# Nanobody mutations against a TetR-like protein

The target is a TetR-like C-terminal domain-containing protein from Phyllobacteriaceae. The site is a helical surface where hydrophobic side chains lie among glutamates and basic residues.

Target sequence: MTAVAEQAMSRLTEAVSAELKTTGDADPIAGLRAIGQGYLNWALANPTHFQVISSRTLIDFHGSEKLVAENEAIRLIMEKLIDDARRRGLLRHGIEIEDLIFSSRAFIYGVARMWIDGHFLEWRIERPAAQAMSAALDMFILSIGAEVAQ

Starting nanobody: QVQLQESGGGLVQAGGSLRLSCAASEHSEAIRVSGWFRQAPGKEREFVAAIDSYSGSTYYADSVKGRFTISRDNAKRTQYLQMSSLKPEDTAVYYCAAALLPVTDFEASDFNYWGQGTQVTVSS

Here is the predicted structure of the unmutated complex.
């Protein structure tokens, strides 16, 4: 189980890396979106890997140096992007870095979980899953950004 | 956030050797790829060497292959660049770098953290 979880996490970091490369370095908000999109791409393509990583009864996550390191790498990238966005005035006021990291993790996990568990139709989501997931991510990213001056 | 500090630069005669060190601070366990770049006056920063912490695979620019060796000591949170058979063309400021995610092309933009640089000067 641990070896499968390590493979799953490696594919997640590859998916996130691929999305980050397509957005370039100039916009930290686009970078945050890219991390979320990479996660969703990975979950959509690898539902079994999602299930293995998410189950703490199947794996000892904290006993794997690789799993801990890769998770910390993603957290550090998020921290850098959020700090950069805040310094540039791109975030809505009153957002603490730790709260945004937690909220982002919870949101994207919830979107993926709902799809994996077959909950989309129950909430009248009839569009292709990839489109619905992307749209949900767009709404989240919009909600954390600074208001656009009129 | 990761902080990197180079040491070991200096003046050396052509044909000589130097060992550069790069110490990493907190969060060094999250580093996926450790690397070295260099920048000579009037030139762009160029890739020198890298090591992937997961596979242990090493990568070198063609200009240094066979002369330079990159390695890591995880217990000391330090990576090393052993430079041998040095040439005047190796004269540059050497920067250590760290990437948090897998890197395939070794572009400078792939690396999240950078040291301040250490001067290496190779005299004839």
């Amino acid at each position: 189980m641990t070896a499968v979880a390590e493979q799953a996490m490696s594919r997640l970091t590859e998916a996130v890396s691929a999305e980050l490369k397509t957005t370039g370095d100039a916009d930290p908000i686009a970078g945050l979106r890219a991390i979320g999109q990479g996660y969703l791409n990975w979950a959509l393509a690898n539902p079994t890997h999602f299930q293995v990583i998410s189950s703490r009864t199947l794996i000892d996550f904290h006993g794997s140096e690789k799993l801990v390191a890769e998770n910390e790498a993603i957290r550090l990238i998020m921290e850098k992007l959020i700090d950069d966005a805040r310094r540039r005035g791109l975030l809505r006021h009153g957002i603490e870095i730790e709260d945004l990291i937690f909220s982002s993790r919870a949101f994207i996990y919830g979107v993926a979980r709902m799809w994996i568990d077959g909950h989309f139709l129950e909430w009248r989501i009839e569009r292709p899953a990839a489109q619905a997931m992307s749209a949900a991510l767009d709404m989240f990213i919009l909600s954390i950004g600074a208001e656009v001056a009129q | 956030q990761v902080q990197l500090q180079e040491s070991g630069g200096g003046l050396v005669q052509a044909g000589g050797s130097l060992r550069l060190s790069c110490a990493a601070s907190e969060h060094s366990e999250a580093i996926r790829v450790s690397g070295w770049f260099r920048q000579a006056p009037g030139k762009e920063r160029e890739f020198v060497a890298a090591i992937d912490s997961y596979s242990g695979s090493t990568y070198y620019a063609d200009s240094v292959k066979g002369r330079f060796t990159i390695s890591r000591d995880n217990a000391k949170r330090t990576q090393y660049l052993q430079m041998s058979s040095l040439k005047p063309e190796d004269t540059a400021v050497y920067y250590c770098a760290a990437a948090l995610l897998p890197v395939t092309d070794f572009e400078a933009s792939d690396f999240n953290y950078w040291g301040q640089g250490t001067q290496v000067t190779v005299s004839s």

All structures and binding effects described here are computed, not measured. Numbering runs sequentially along each chain, and every mutation is in the nanobody, whose starting sequence is the first lead.

## Y to Q at position 113

Q: Can glutamine replace this CDR3 tyrosine?

A: Predicted affinity decreases. Y113 rests against target K80, which glutamine only grazes, and binder Q1 loses its hydrogen bond to target E79. A ring probably covers lysine's hydrocarbon stem better.

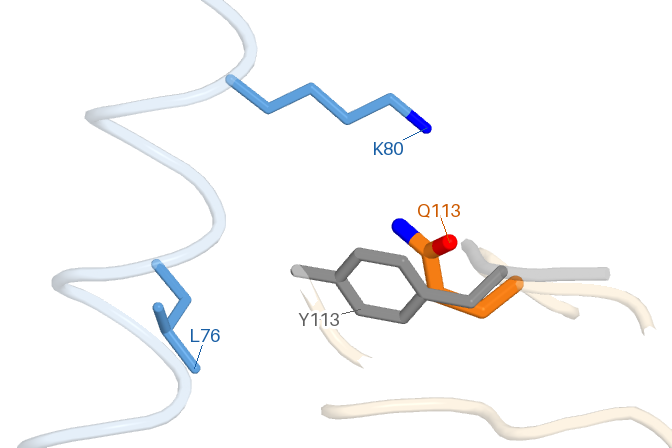
Y to Q at position 113, with the old side chain gray, the new orange, and target L76 and K80 blue. Dashes in these pictures mark polar contacts in a single prediction; only those that persist from model to model count as bonds in the text.

## Y to T at position 54, L to I at position 100

Q: How do two beta-branched residues fare?

A: The mutant greatly underperforms in silico. In the current lead, CDR2's Y54 meets target K66 and E70, while CDR3's L100 covers target A73, L76 and I77. The mutant cannot be placed reliably, so contacts offer no explanation.

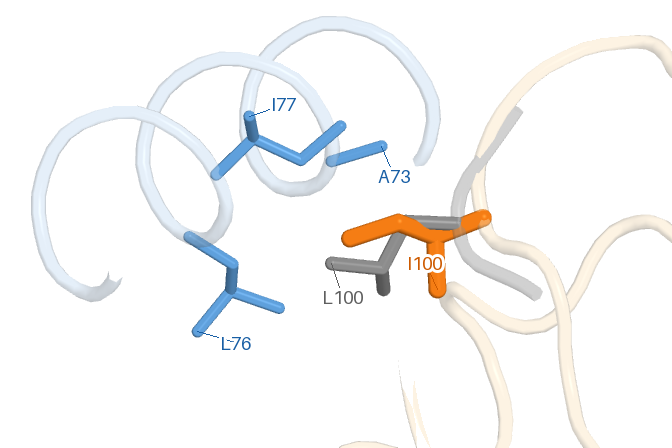
L to I at position 100, with target A73, L76 and I77.

## R to N at position 32

Q: What follows from neutralizing this CDR1 residue?

A: Predicted affinity decreases. Arginine forms a salt bridge with target E70, which the shorter, uncharged asparagine scarcely reaches.

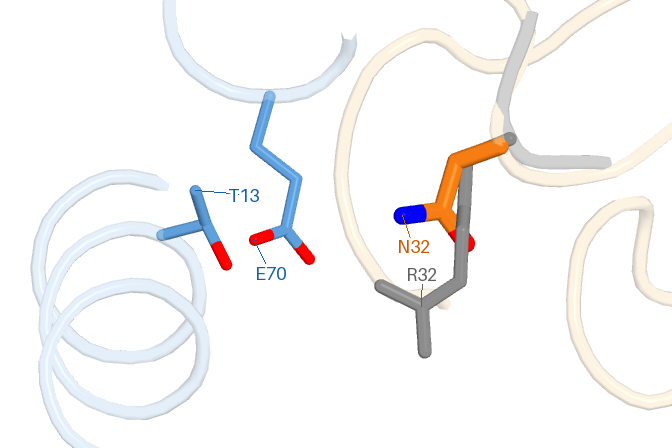
R to N at position 32, with target T13 and E70.

## H to R at position 27, Y to F at position 54

Q: What happens with a charge added and a hydroxyl removed?

A: Predicted affinity increases, and this mutant becomes the current lead. In CDR1, H27's hydrogen bond to target E72 gives way to R27's salt bridges with E72 and E79, which plausibly outweigh repulsion from target R75. F54 loses tyrosine's hydrogen bond to the target's K66 backbone but adds contact with A69. Binder N112 gains a backbone hydrogen bond to target K80.

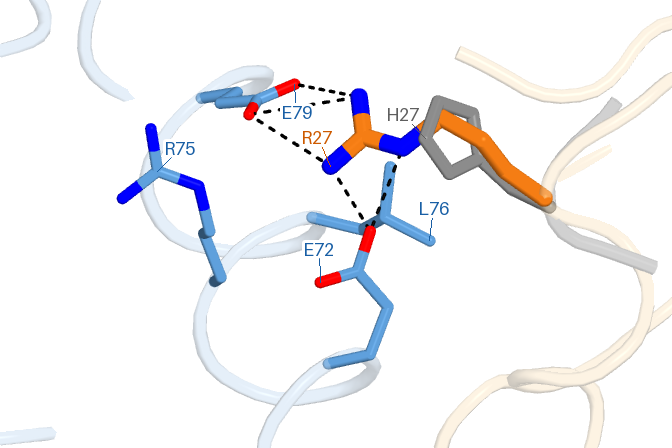
H to R at position 27, with target E72, R75, L76 and E79.

## R to L at position 27

Q: How does a hydrophobic side chain compare here?

A: It underperforms badly in silico. Leucine still touches target L76 but cannot form either salt bridge, and binder Q1 loses its contacts. New interactions from CDR3 apparently fail to compensate.

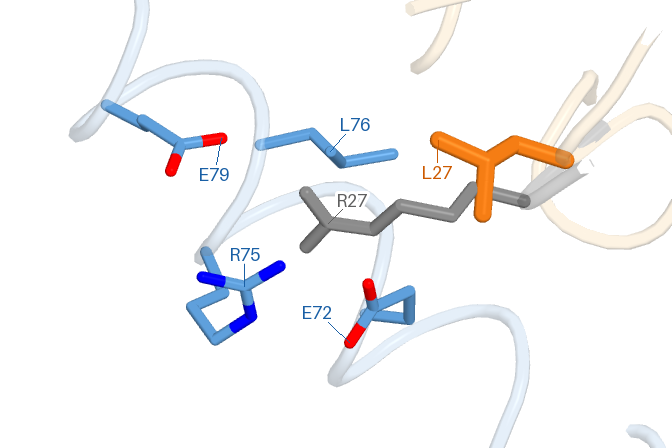
R to L at position 27, with target E72, R75, L76 and E79.

## F to W at position 54, L to D at position 101

Q: What do a larger ring and a new acid bring?

A: Predicted affinity decreases sharply, and no dependable pose emerges. Aspartate may be poorly suited to replace L101 against target T13, S17 and I77, or tryptophan may crowd F54's site. The two effects cannot be separated.

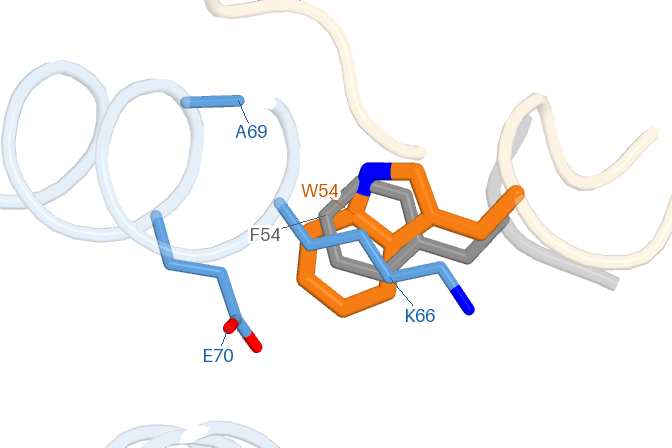
F to W at position 54, overlaid on the earlier pose, with target K66, A69 and E70.

## Y to S at position 113

Q: Does a small hydroxyl side chain suit this position?

A: The mutant falls far below the current lead in predicted affinity. Serine gives up tyrosine's contact with target K80, and binder Q1 loses two hydrogen bonds. As with glutamine, the missing ring is a likely cause.

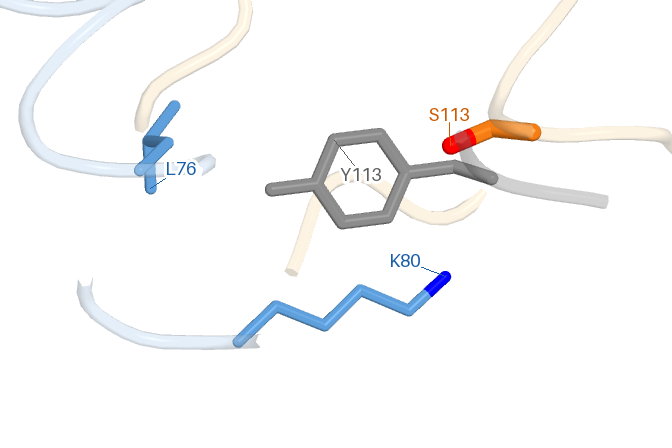
Y to S at position 113, with target L76 and K80.

## R to H at position 27, N to D at position 112

Q: How does restoring histidine alongside a CDR3 acid turn out?

A: The pair underperforms in silico. H27 offers a hydrogen bond to target E72 in place of arginine's salt bridges. D112 keeps the backbone hydrogen bond to target K80 but no longer packs against it.

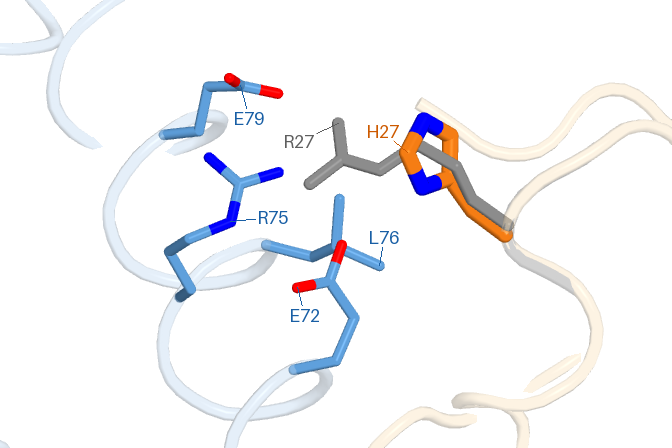
R to H at position 27, with target E72, R75, L76 and E79.

## E to L at position 29

Q: What does leucine do at this CDR1 position?

A: Predicted affinity decreases. Glutamate only brushes target A69, whereas leucine lies against V68 and A69, so the contacts do not explain the loss.

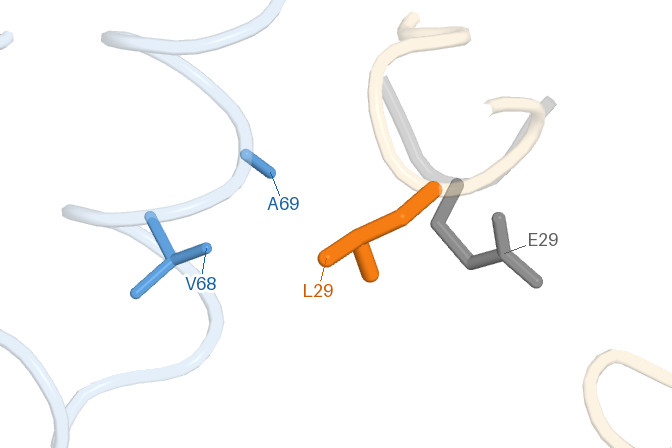
E to L at position 29, with target V68 and A69.

## E to Y at position 29

Q: What does tyrosine do at the same position?

A: It outperforms the current lead in silico and is carried forward. Tyrosine spreads across target V68, A69 and E72. Given leucine's result, the benefit probably reflects the ring's shape and reach more than hydrophobicity alone.

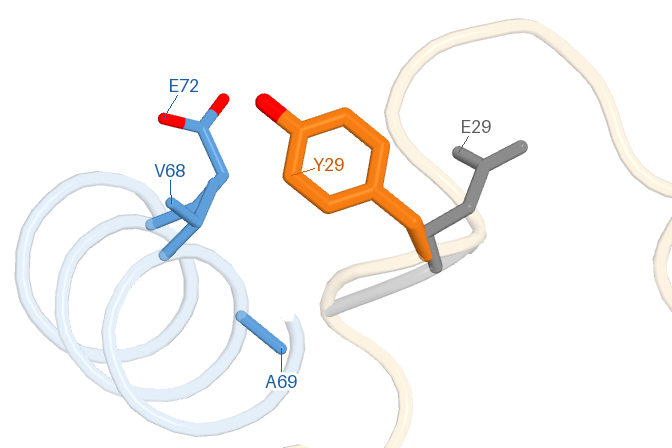
E to Y at position 29, with target V68, A69 and E72.

## R to G at position 27, L to I at position 100

Q: How do glycine and isoleucine perform together?

A: Predicted affinity decreases steeply, with no trustworthy pose. Glycine has no side chain to bridge target E72 and E79, and isoleucine may fit leucine's hydrophobic patch poorly. Either could be responsible.

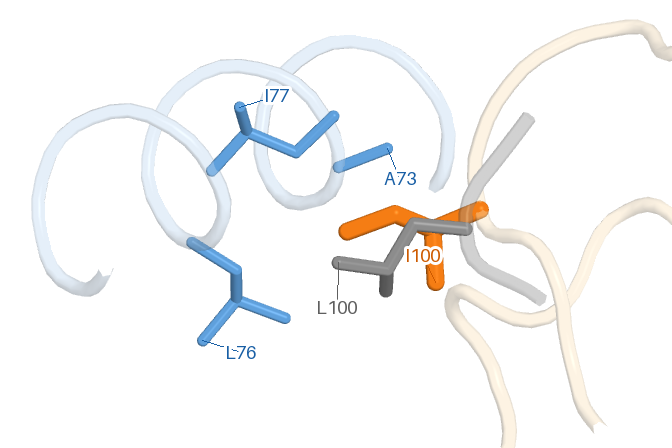
L to I at position 100, with target A73, L76 and I77.

## L to I at position 100, Y to F at position 113

Q: What comes of two conservative CDR3 mutations?

A: The mutant underperforms by a wide margin in silico, and its placement is uncertain. Every mutant carrying I100 shares this fate, suggesting that beta branching disrupts packing against target A73, L76 and I77. That mutation is never tested alone, however.

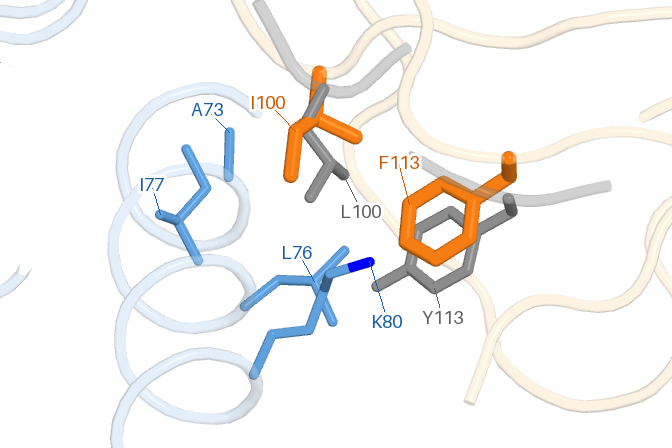
L to I at position 100 and Y to F at position 113, with target A73, L76, I77 and K80.

## R to H at position 27, Y to R at position 29

Q: What if the arginine moves along CDR1?

A: A large decrease in predicted affinity follows. R29 forms a salt bridge with target E72 but loses tyrosine's contacts with V68 and A69, while H27 leaves target E79 without its bridge. Where the charge sits seems to matter.

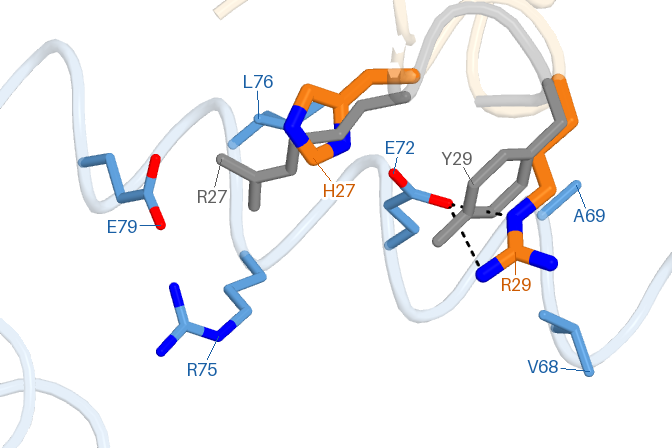
R to H at position 27 and Y to R at position 29, with target V68, A69, E72 and E79.

## R to W at position 27

Q: Can a bulky aromatic stand in for arginine?

A: Tryptophan underperforms heavily in silico. It makes no lasting contact, abandoning target E72, L76 and E79, and binder Q1 also disengages. Salt bridges gained with target E70 and K21 apparently cannot offset this.

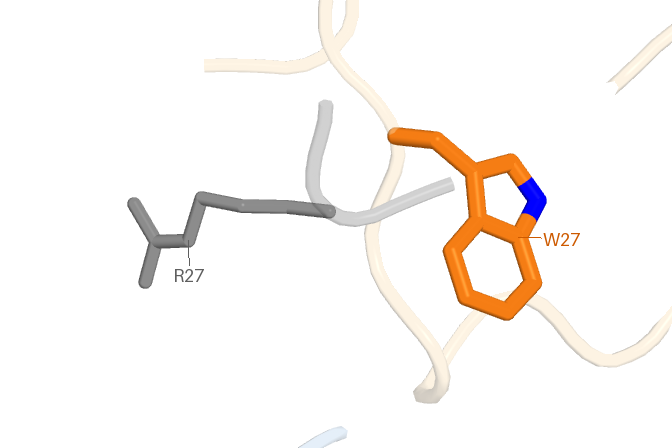
R to W at position 27, with the earlier binder overlaid on the new pose and no target residues drawn.

## Y to K at position 29, F to N at position 54

Q: How do polar residues compare with these two rings?

A: Predicted affinity decreases. K29 only skims target A69, and N54 hardly meets target K66 and E70. Lost aromatic packing at either position could account for the result.

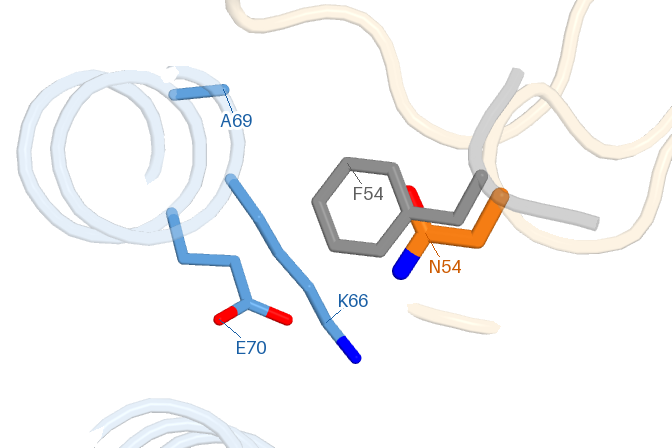
F to N at position 54, with target K66, A69 and E70.

## N to D at position 112

Q: What does this aspartate do alone?

A: Predicted affinity is essentially unchanged, and the current lead keeps N112. Both residues bond to target K80 through the backbone, which likely explains the tolerance. This points to the loss of R27 as the cost in the earlier mutant containing D112.

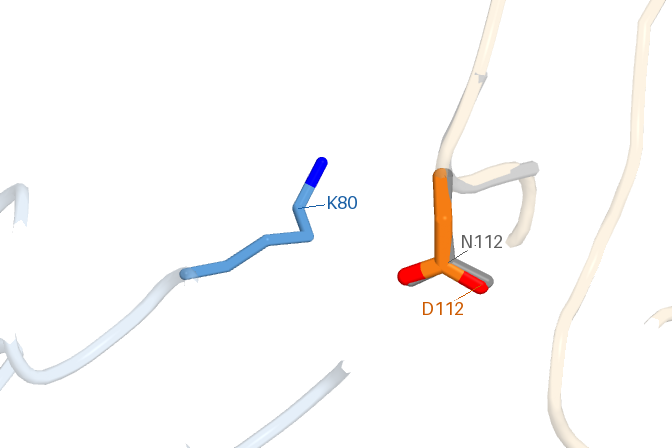
N to D at position 112, with target K80.

## L to N at position 100

Q: How does a polar residue of similar size fare?

A: Predicted affinity decreases greatly, and no reliable pose is found. Burying an amide against target A73, L76 and I77 would probably sacrifice hydrogen bonds to water, a cost leucine avoids.

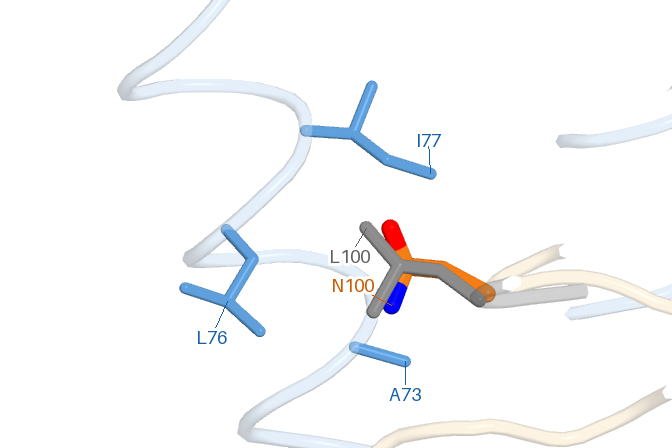
L to N at position 100, with target A73, L76 and I77.

## The final design and what the target favors

The best design carries H to R at position 27, E to Y at position 29 and Y to F at position 54. It far outperforms the start in silico, with moderate confidence in its modelled interface.

Final nanobody: QVQLQESGGGLVQAGGSLRLSCAASERSYAIRVSGWFRQAPGKEREFVAAIDSFSGSTYYADSVKGRFTISRDNAKRTQYLQMSSLKPEDTAVYYCAAALLPVTDFEASDFNYWGQGTQVTVSS

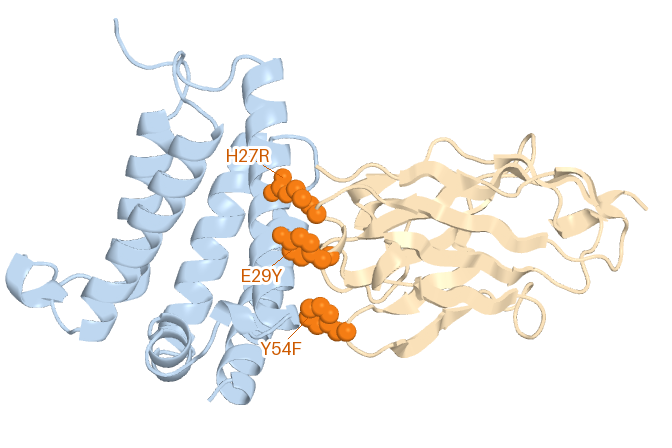
The final complex, with the target pale blue, the binder pale orange and mutated side chains as orange spheres.

The predictions favor leucine at binder position 100, against target A73, L76 and I77, and a long, positive side chain at 27, where arginine spans target E72 and E79. Around these, they favor aromatic rings: Y29 over target V68, A69 and E72, F54 beside target K66, A69 and E70, and Y113 along target K80. Phenylalanine's own advantage over tyrosine at 54 is never isolated.

Binder Q1 and L101 supply further contacts, and position 112 accepts asparagine or aspartate. Arginine is preferred to asparagine at 32, although its salt bridge is absent from the final model.

The predictions argue against replacing R27, putting smaller polar residues in place of the rings, or making position 100 polar. Isoleucine at 100 and aspartate at 101 also look unfavorable, though that evidence comes only from paired mutations.